# Fitting a helical minibinder to a DUF6883 domain

How does a helix hold on to a surface that is both greasy and charged? This site, on a DUF6883 domain-containing protein from Dyadobacter, mixes exposed hydrophobic side chains with arginines and lysines. A binder has to cover the former without stranding the latter.

All structures and binding outcomes here come from computation rather than experiment.

Target sequence: MSKLPNCSEAVISRSKIEHYLLNPAHCEGKSKAMFFSKFGYSLANSSDFHESLRALACESLIIHIEERPPFGTRITTEGTLHTPDLRNPRVRIGWFFDRDDPKNIPRLITVIPVRSK

Starting binder: GEEEEGEEEFELLYEFEMEMEYFKQEAKRLMKKMDPKARKIFKKAYEEVKKIVRRMHRLGVKVSALQMFAMLMKIFKELLKQQ

Predicted structure:
């Protein structure tokens, strides 16, 4: 199995995008916001960022699955993020599946860049 | 681009965000089961743990969600004794 289960139903929070992932003022997230801004994403085009992450939910491939009792399951995917400047960097996405969710819906927790040497 | 350490920083941040989310979801689940008085006290402990863990992360120290819960229970018990 190489694709994120229920990828079309993935929850990708607009609040997380706007207040964290693309927020250069966030103390823990500013390095991510700076990274994404180098590729053309900012609060001004956050909807485009959401769409690109939506596409990644089903386009990225599973690289790791880890059971995390008593919480649920972590699935890590990796794929190419479409960006406005077309450099399209590789990213790794952390997805969480809550143990108490009978629909087994993935929720995006974080996205980080993956860099080759 | 700042430093060659950027990839390592992102990996540490990834783990921090995943563990914090596990902690938050479970803490929220527990609070829903509590009466209002206990919930207020528990929430105070919960907010304190988040502050502590964020400080530890800034120092490069990894904290698992289970370790966060151990801190939560200790602080919660202390706050209950002050009632």
């Amino acid at each position: 199995m190489s694709k994120l289960p229920n990828c079309s139903e993935a929850v990708i929070s607009r609040s997380k995008i706007e207040h964290y992932l693309l927020n250069p003022a966030h103390c823990e997230g500013k390095s991510k916001a700076m990274f994404f801004s180098k590729f053309g994403y900012s609060l001004a085009n956050s909807s485009d960022f959401h769409e690109s992450l939506r596409a990644l939910a089903c386009e990225s491939l599973i690289i790791h699955i880890e059971e995390r009792p008593p919480f649920g399951t972590r699935i890590t995917t990796e794929g190419t993020l479409h960006t406005p400047d077309l450099r399209n960097p590789r990213v790794r996405i952390g997805w969480f599946f809550d143990r108490d969710d009978p629909k087994n819906i993935p929720r995006l927790i974080t996205v980080i860049p993956v860099r080759s040497k | 681009g700042e430093e060659e350490e950027g990839e390592e920083e992102f990996e540490l941040l990834y783990e921090f965000e995943m563990e914090m989310e596990y902690f938050k979801q479970e803490a929220k689940r527990l609070m829903k089961k509590m009466d209002p008085k206990a919930r207020k006290i528990f929430k105070k402990a919960y907010e304190e743990v988040k502050k502590i863990v964020r400080r530890m992360h800034r120092l490069g120290v990894k904290v698992s969600a289970l370790q966060m819960f151990a801190m939560l229970m200790k602080i919660f018990k202390e706050l209950l004794k002050q009632q």

The 83-residue binder lays its first helix across the target's strands, with its other two helices touching nearby. Each mutant is built from the running best and compared with it.

## Glu26 to Tyr

The binder's Glu26 rests against the target's Phe71 and forms a salt bridge with Arg99. The Tyr variant is predicted to bind about equally, so the starting design stays. The ring touches Pro70 and Phe71, and that nonpolar contact may offset the lost salt bridge.

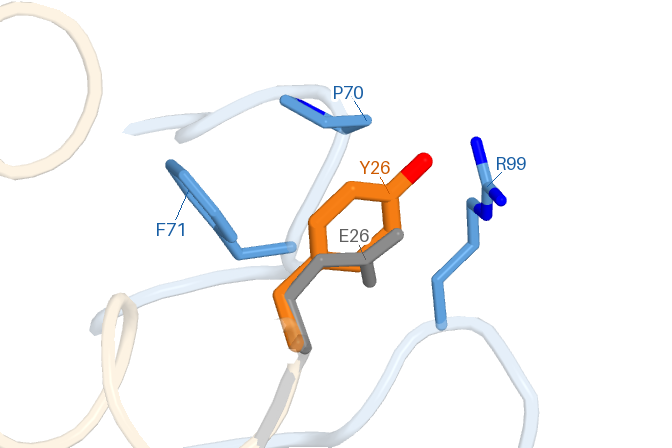
Glu26 to Tyr near Pro70, Phe71 and Arg99, with the old side chain gray, the new orange and target residues blue. Here and below, any dashes link polar atoms that lie close in one sampled model; the text counts only contacts that most of the models share.

## Glu3 to Gly

Glu3, in the binder's opening loop, has no lasting contact with the target. Here Gly keeps predicted binding steady and is not retained. It makes no contact either, so the position probably matters little.

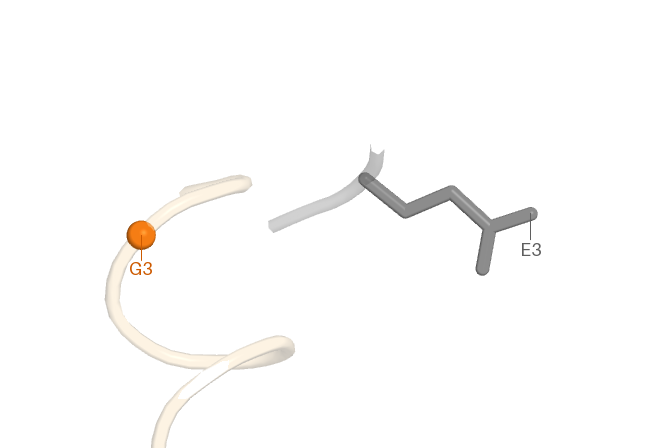
Glu3 to Gly, with the old binder overlaid on the new pose and no target residue close enough to draw.

## Glu21 to Asp

On the binder's first helix, Glu21 lies against the target's Ile109 and Arg107, pairing with the arginine's charge. According to the prediction, Asp makes the binder worse at holding the target. The salt bridge and Ile109 contact survive, but the shorter chain no longer lies along Arg107, suggesting that reach matters.

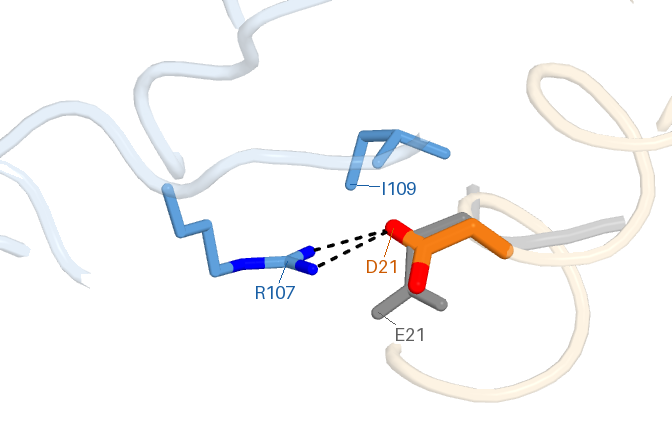
Glu21 to Asp beside the target's Arg107 and Ile109.

## Glu21 to Gln

This mutation keeps the length of the Arg107 partner but removes its charge. The Gln variant is expected to bind far worse. Only the Ile109 contact remains. Charge appears to matter even more than length here, and Glu21 stays.

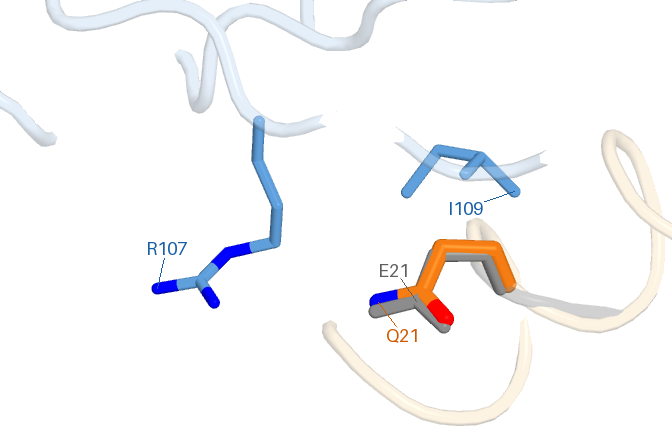
Glu21 to Gln beside the target's Arg107 and Ile109.

## Glu11 to Gln

Near the start of the same helix, Glu11 forms a salt bridge with the target's Arg92. Here Gln raises predicted binding, and the mutant becomes the running best. It hydrogen-bonds to Arg92, while the binder's Gln25 gains a hydrogen bond to Arg107. A neutral amide may be cheaper to pull out of water, though the contacts alone don't settle the reason.

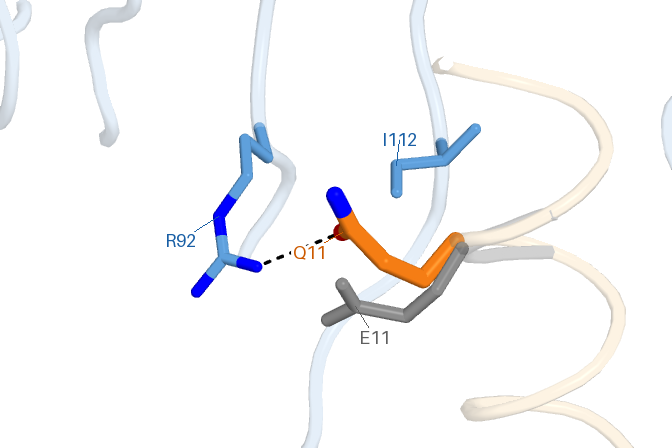
Glu11 to Gln near the target's Arg92 and Ile112.

## Tyr22 to Ser

The binder's Tyr22 nestles among the target's Arg68, Phe71 and Phe96. According to the prediction, Ser weakens the binder's hold, so Tyr stays. Ser touches Phe71 and hydrogen-bonds to Arg74, but seems too short to fill the space out to Arg68 and Phe96.

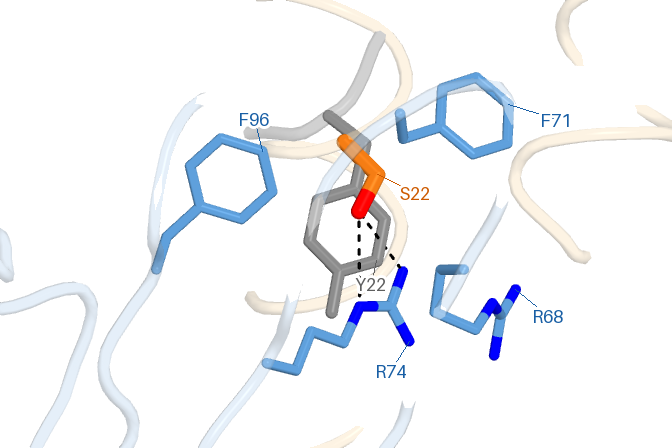
Tyr22 to Ser among the target's Arg68, Phe71, Arg74 and Phe96.

## Glu19 to Gly

One helical turn earlier, Glu19 pairs with the target's Arg68. The Gly variant is predicted to bind far worse and is dropped. That salt bridge disappears, as does the one from the binder's Glu15 to Arg74. Glycine's flexibility may also loosen the helix.

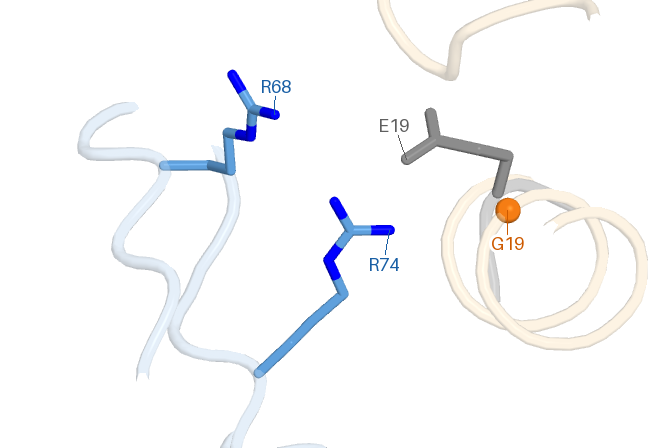
Glu19 to Gly near the target's Arg68 and Arg74.

## Phe10 to Trp

The binder's Phe10 sits against the target's Ser31, Lys32, Ile112 and Pro113. Here Trp strengthens modelled binding, giving a new running best. It keeps those neighbors and also reaches Phe35, so the larger ring probably covers this patch more completely.

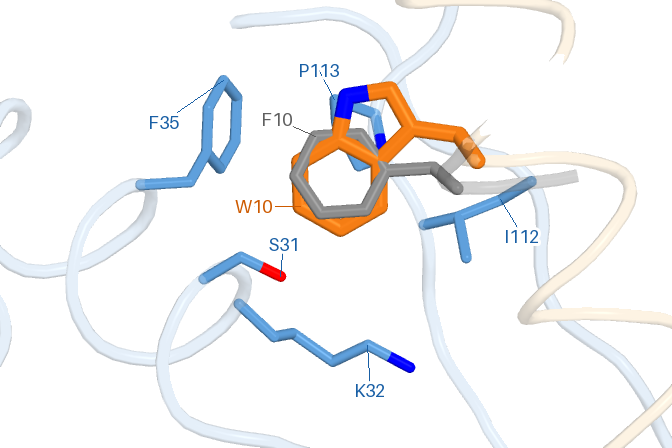
Phe10 to Trp among the target's Ser31, Lys32, Phe35, Ile112 and Pro113.

## Glu17 to Ile

Midway along the binder's first helix, Glu17 hydrogen-bonds to the target's Tyr20 and Thr110 and forms a salt bridge with Lys32. According to the prediction, Ile makes the binder far worse at holding the target, and Glu stays. Ile touches Tyr20, Glu28 and Thr110, but its hydrocarbon chain likely leaves the polar partners unsatisfied.

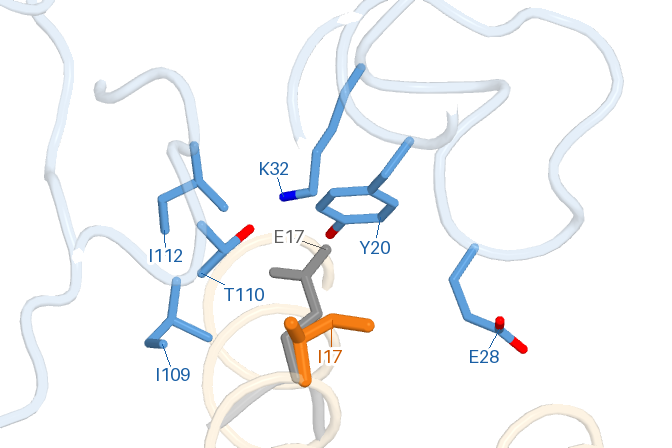
Glu17 to Ile near the target's Tyr20, Glu28, Lys32 and Thr110.

## Glu5 to Leu, Tyr14 to Phe and Tyr22 to Glu

The binder's Glu5 is a loop residue with no regular partner. Tyr14 lies across the target's Arg74, Thr76, Gly94, Thr110 and Ile112, hydrogen-bonding to Thr76, while Tyr22 meets Arg68, Phe71 and Phe96. The triple variant is predicted to bind better and becomes the running best.

Leu5 reaches the target's Ser31. Phe14 gives up the hydrogen bond and Arg74 but adds Arg92 and Ile93. Glu22 keeps the tyrosine's neighbors and forms salt bridges with Arg68 and Arg74. Both nonpolar fit and charge pairing could contribute, and no single mutation can take the credit.

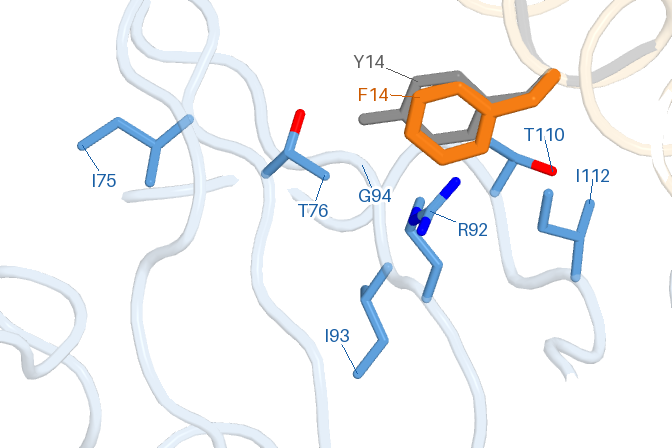
Tyr14 to Phe near the target's Thr76, Arg92, Ile93, Gly94, Thr110 and Ile112.

## Phe14 to Glu, Glu15 to Gln and Met18 to Asp

The binder's Phe14 covers the strands around the target's Gly94, and Met18 touches Arg74, Gly94 and Ile109. Glu15 by now has no persistent contact. Here the combination sharply lowers predicted binding and is discarded.

Glu14 and Asp18 both pair with Arg74, while Gln15 finds no partner. Neither acid covers Gly94, and the binder's Trp10 loses Phe35 and Ile112. Salt bridges seem a poor substitute for this nonpolar core, although the individual effects cannot be separated.

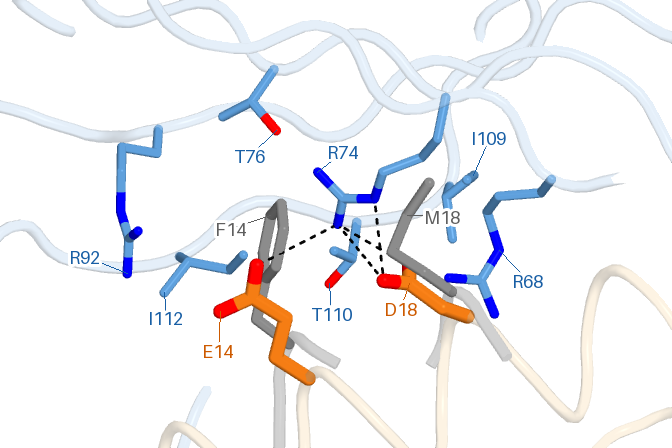
Phe14 to Glu and Met18 to Asp near the target's Arg74, Thr76, Ile109 and Ile112.

## Leu5 to Ala, Glu17 to His and Glu26 to Arg

The binder's Leu5 touches the target's Ser31, Glu17 bonds to Tyr20, Thr110 and Lys32, and Glu26 meets Phe71 and Arg99. According to the prediction, these mutations together leave a far weaker hold, so none is kept.

Ala5 loses contact. His17 retains the Tyr20 hydrogen bond but not the Thr110 bond or Lys32 salt bridge. Arg26 touches Pro70 and Phe71 but brings positive charge close to Arg99. Any of these could contribute.

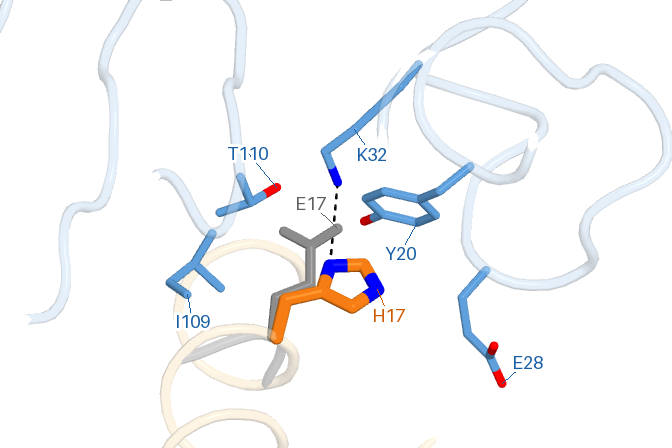
Glu17 to His near the target's Tyr20, Glu28, Lys32 and Thr110.

## Glu17 to Arg

This mutation reverses the charge facing the target's Tyr20, Thr110 and Lys32. The Arg variant is expected to bind worse and is set aside. It hydrogen-bonds to Tyr20 and pairs with Glu28, but sits near the positive Lys16. Like Ile and His, it lacks the Lys32 salt bridge and Thr110 hydrogen bond, a plausible shared cost.

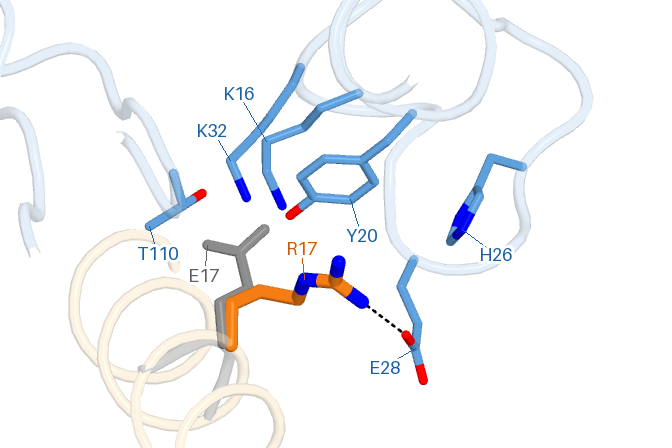
Glu17 to Arg near the target's Lys16, Tyr20, Glu28, Lys32 and Thr110.

## Glu22 to Met

The binder's Glu22 touches the target's Phe71 and Phe96 and pairs with Arg68 and Arg74. Here Met leaves predicted binding about level, so Glu remains. Met contacts the same residues without salt bridges. Taken with the Ser result, this suggests that filling the space matters more than charge.

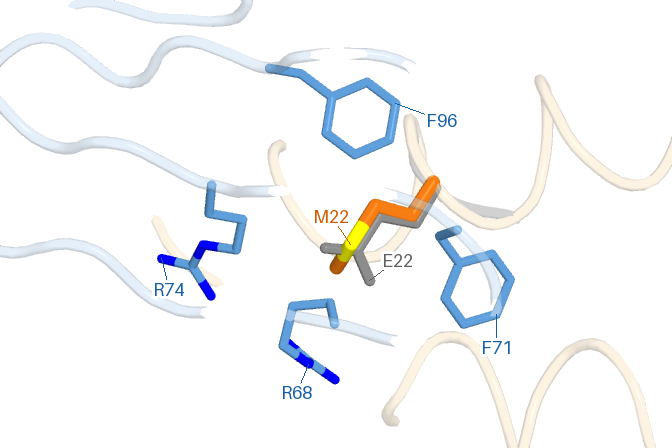
Glu22 to Met among the target's Arg68, Phe71, Arg74 and Phe96.

## Arg54 to His

From the binder's second helix, Arg54 forms a salt bridge with the target's Glu28. According to the prediction, His makes the binder no better or worse at holding the target, and Arg stays. His still touches Glu28 without the charge pairing, which therefore seems dispensable.

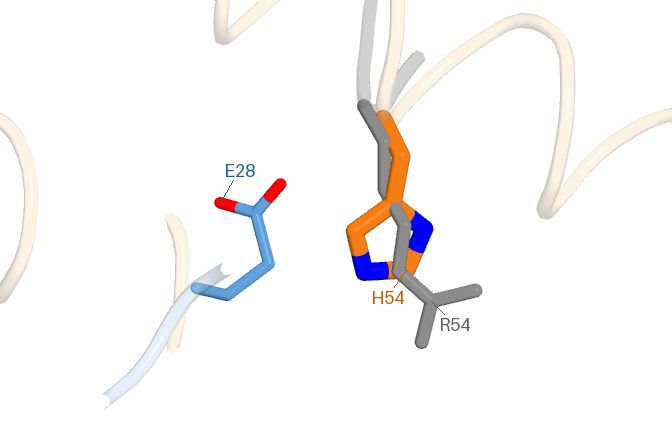
Arg54 to His beside the target's Glu28.

## Glu15 to Trp

Glu15, on the binder's first helix, has no stable partner in the running best. The Trp variant is predicted to bind about equally and is not adopted. Its ring finds no lasting contact either, so the extra bulk apparently goes unused.

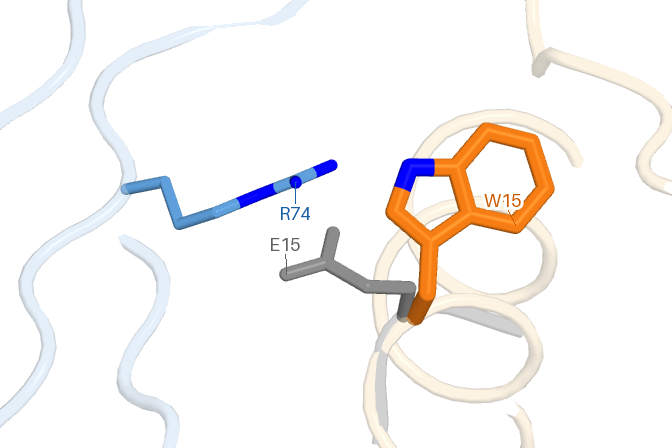
Glu15 to Trp near the target's Arg74.

## The overall best design

The best design carries Glu5 to Leu, Phe10 to Trp, Glu11 to Gln, Tyr14 to Phe and Tyr22 to Glu. It is predicted to bind far better than the start, and its interface is modelled with confidence.

Final binder: GEEELGEEEWQLLFEFEMEMEEFKQEAKRLMKKMDPKARKIFKKAYEEVKKIVRRMHRLGVKVSALQMFAMLMKIFKELLKQQ

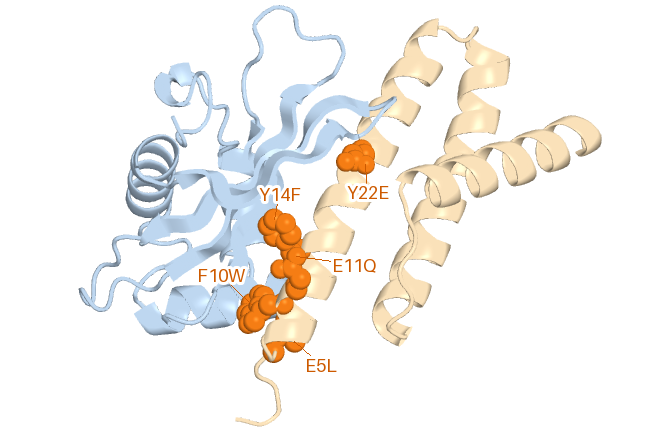
The final complex, with the target pale blue, the binder pale orange and side chains that differ from the start as orange spheres.

## What this target wants

The predictions favor nonpolar anchors along the binder's first helix: Trp10 reaching the target's Phe35, with Phe14 and Met18 covering the strands around Gly94. Position 22 needs enough length to reach Phe96, and either Glu or Met serves.

They also favor glutamates at binder positions 17, 19 and 21, facing the target's Lys32, Arg68 and Arg107. Not every arginine calls for an acid, since neutral Gln11 is preferred opposite Arg92. Positions 3, 15, 26 and 54 tolerate the single mutations tried.

The changes to avoid, by these predictions, are replacing Glu17, shortening or neutralizing Glu21, and putting Gly at 19 or Ser at 22. Acids at 14 and 18 also look risky, though they were tested only in combination.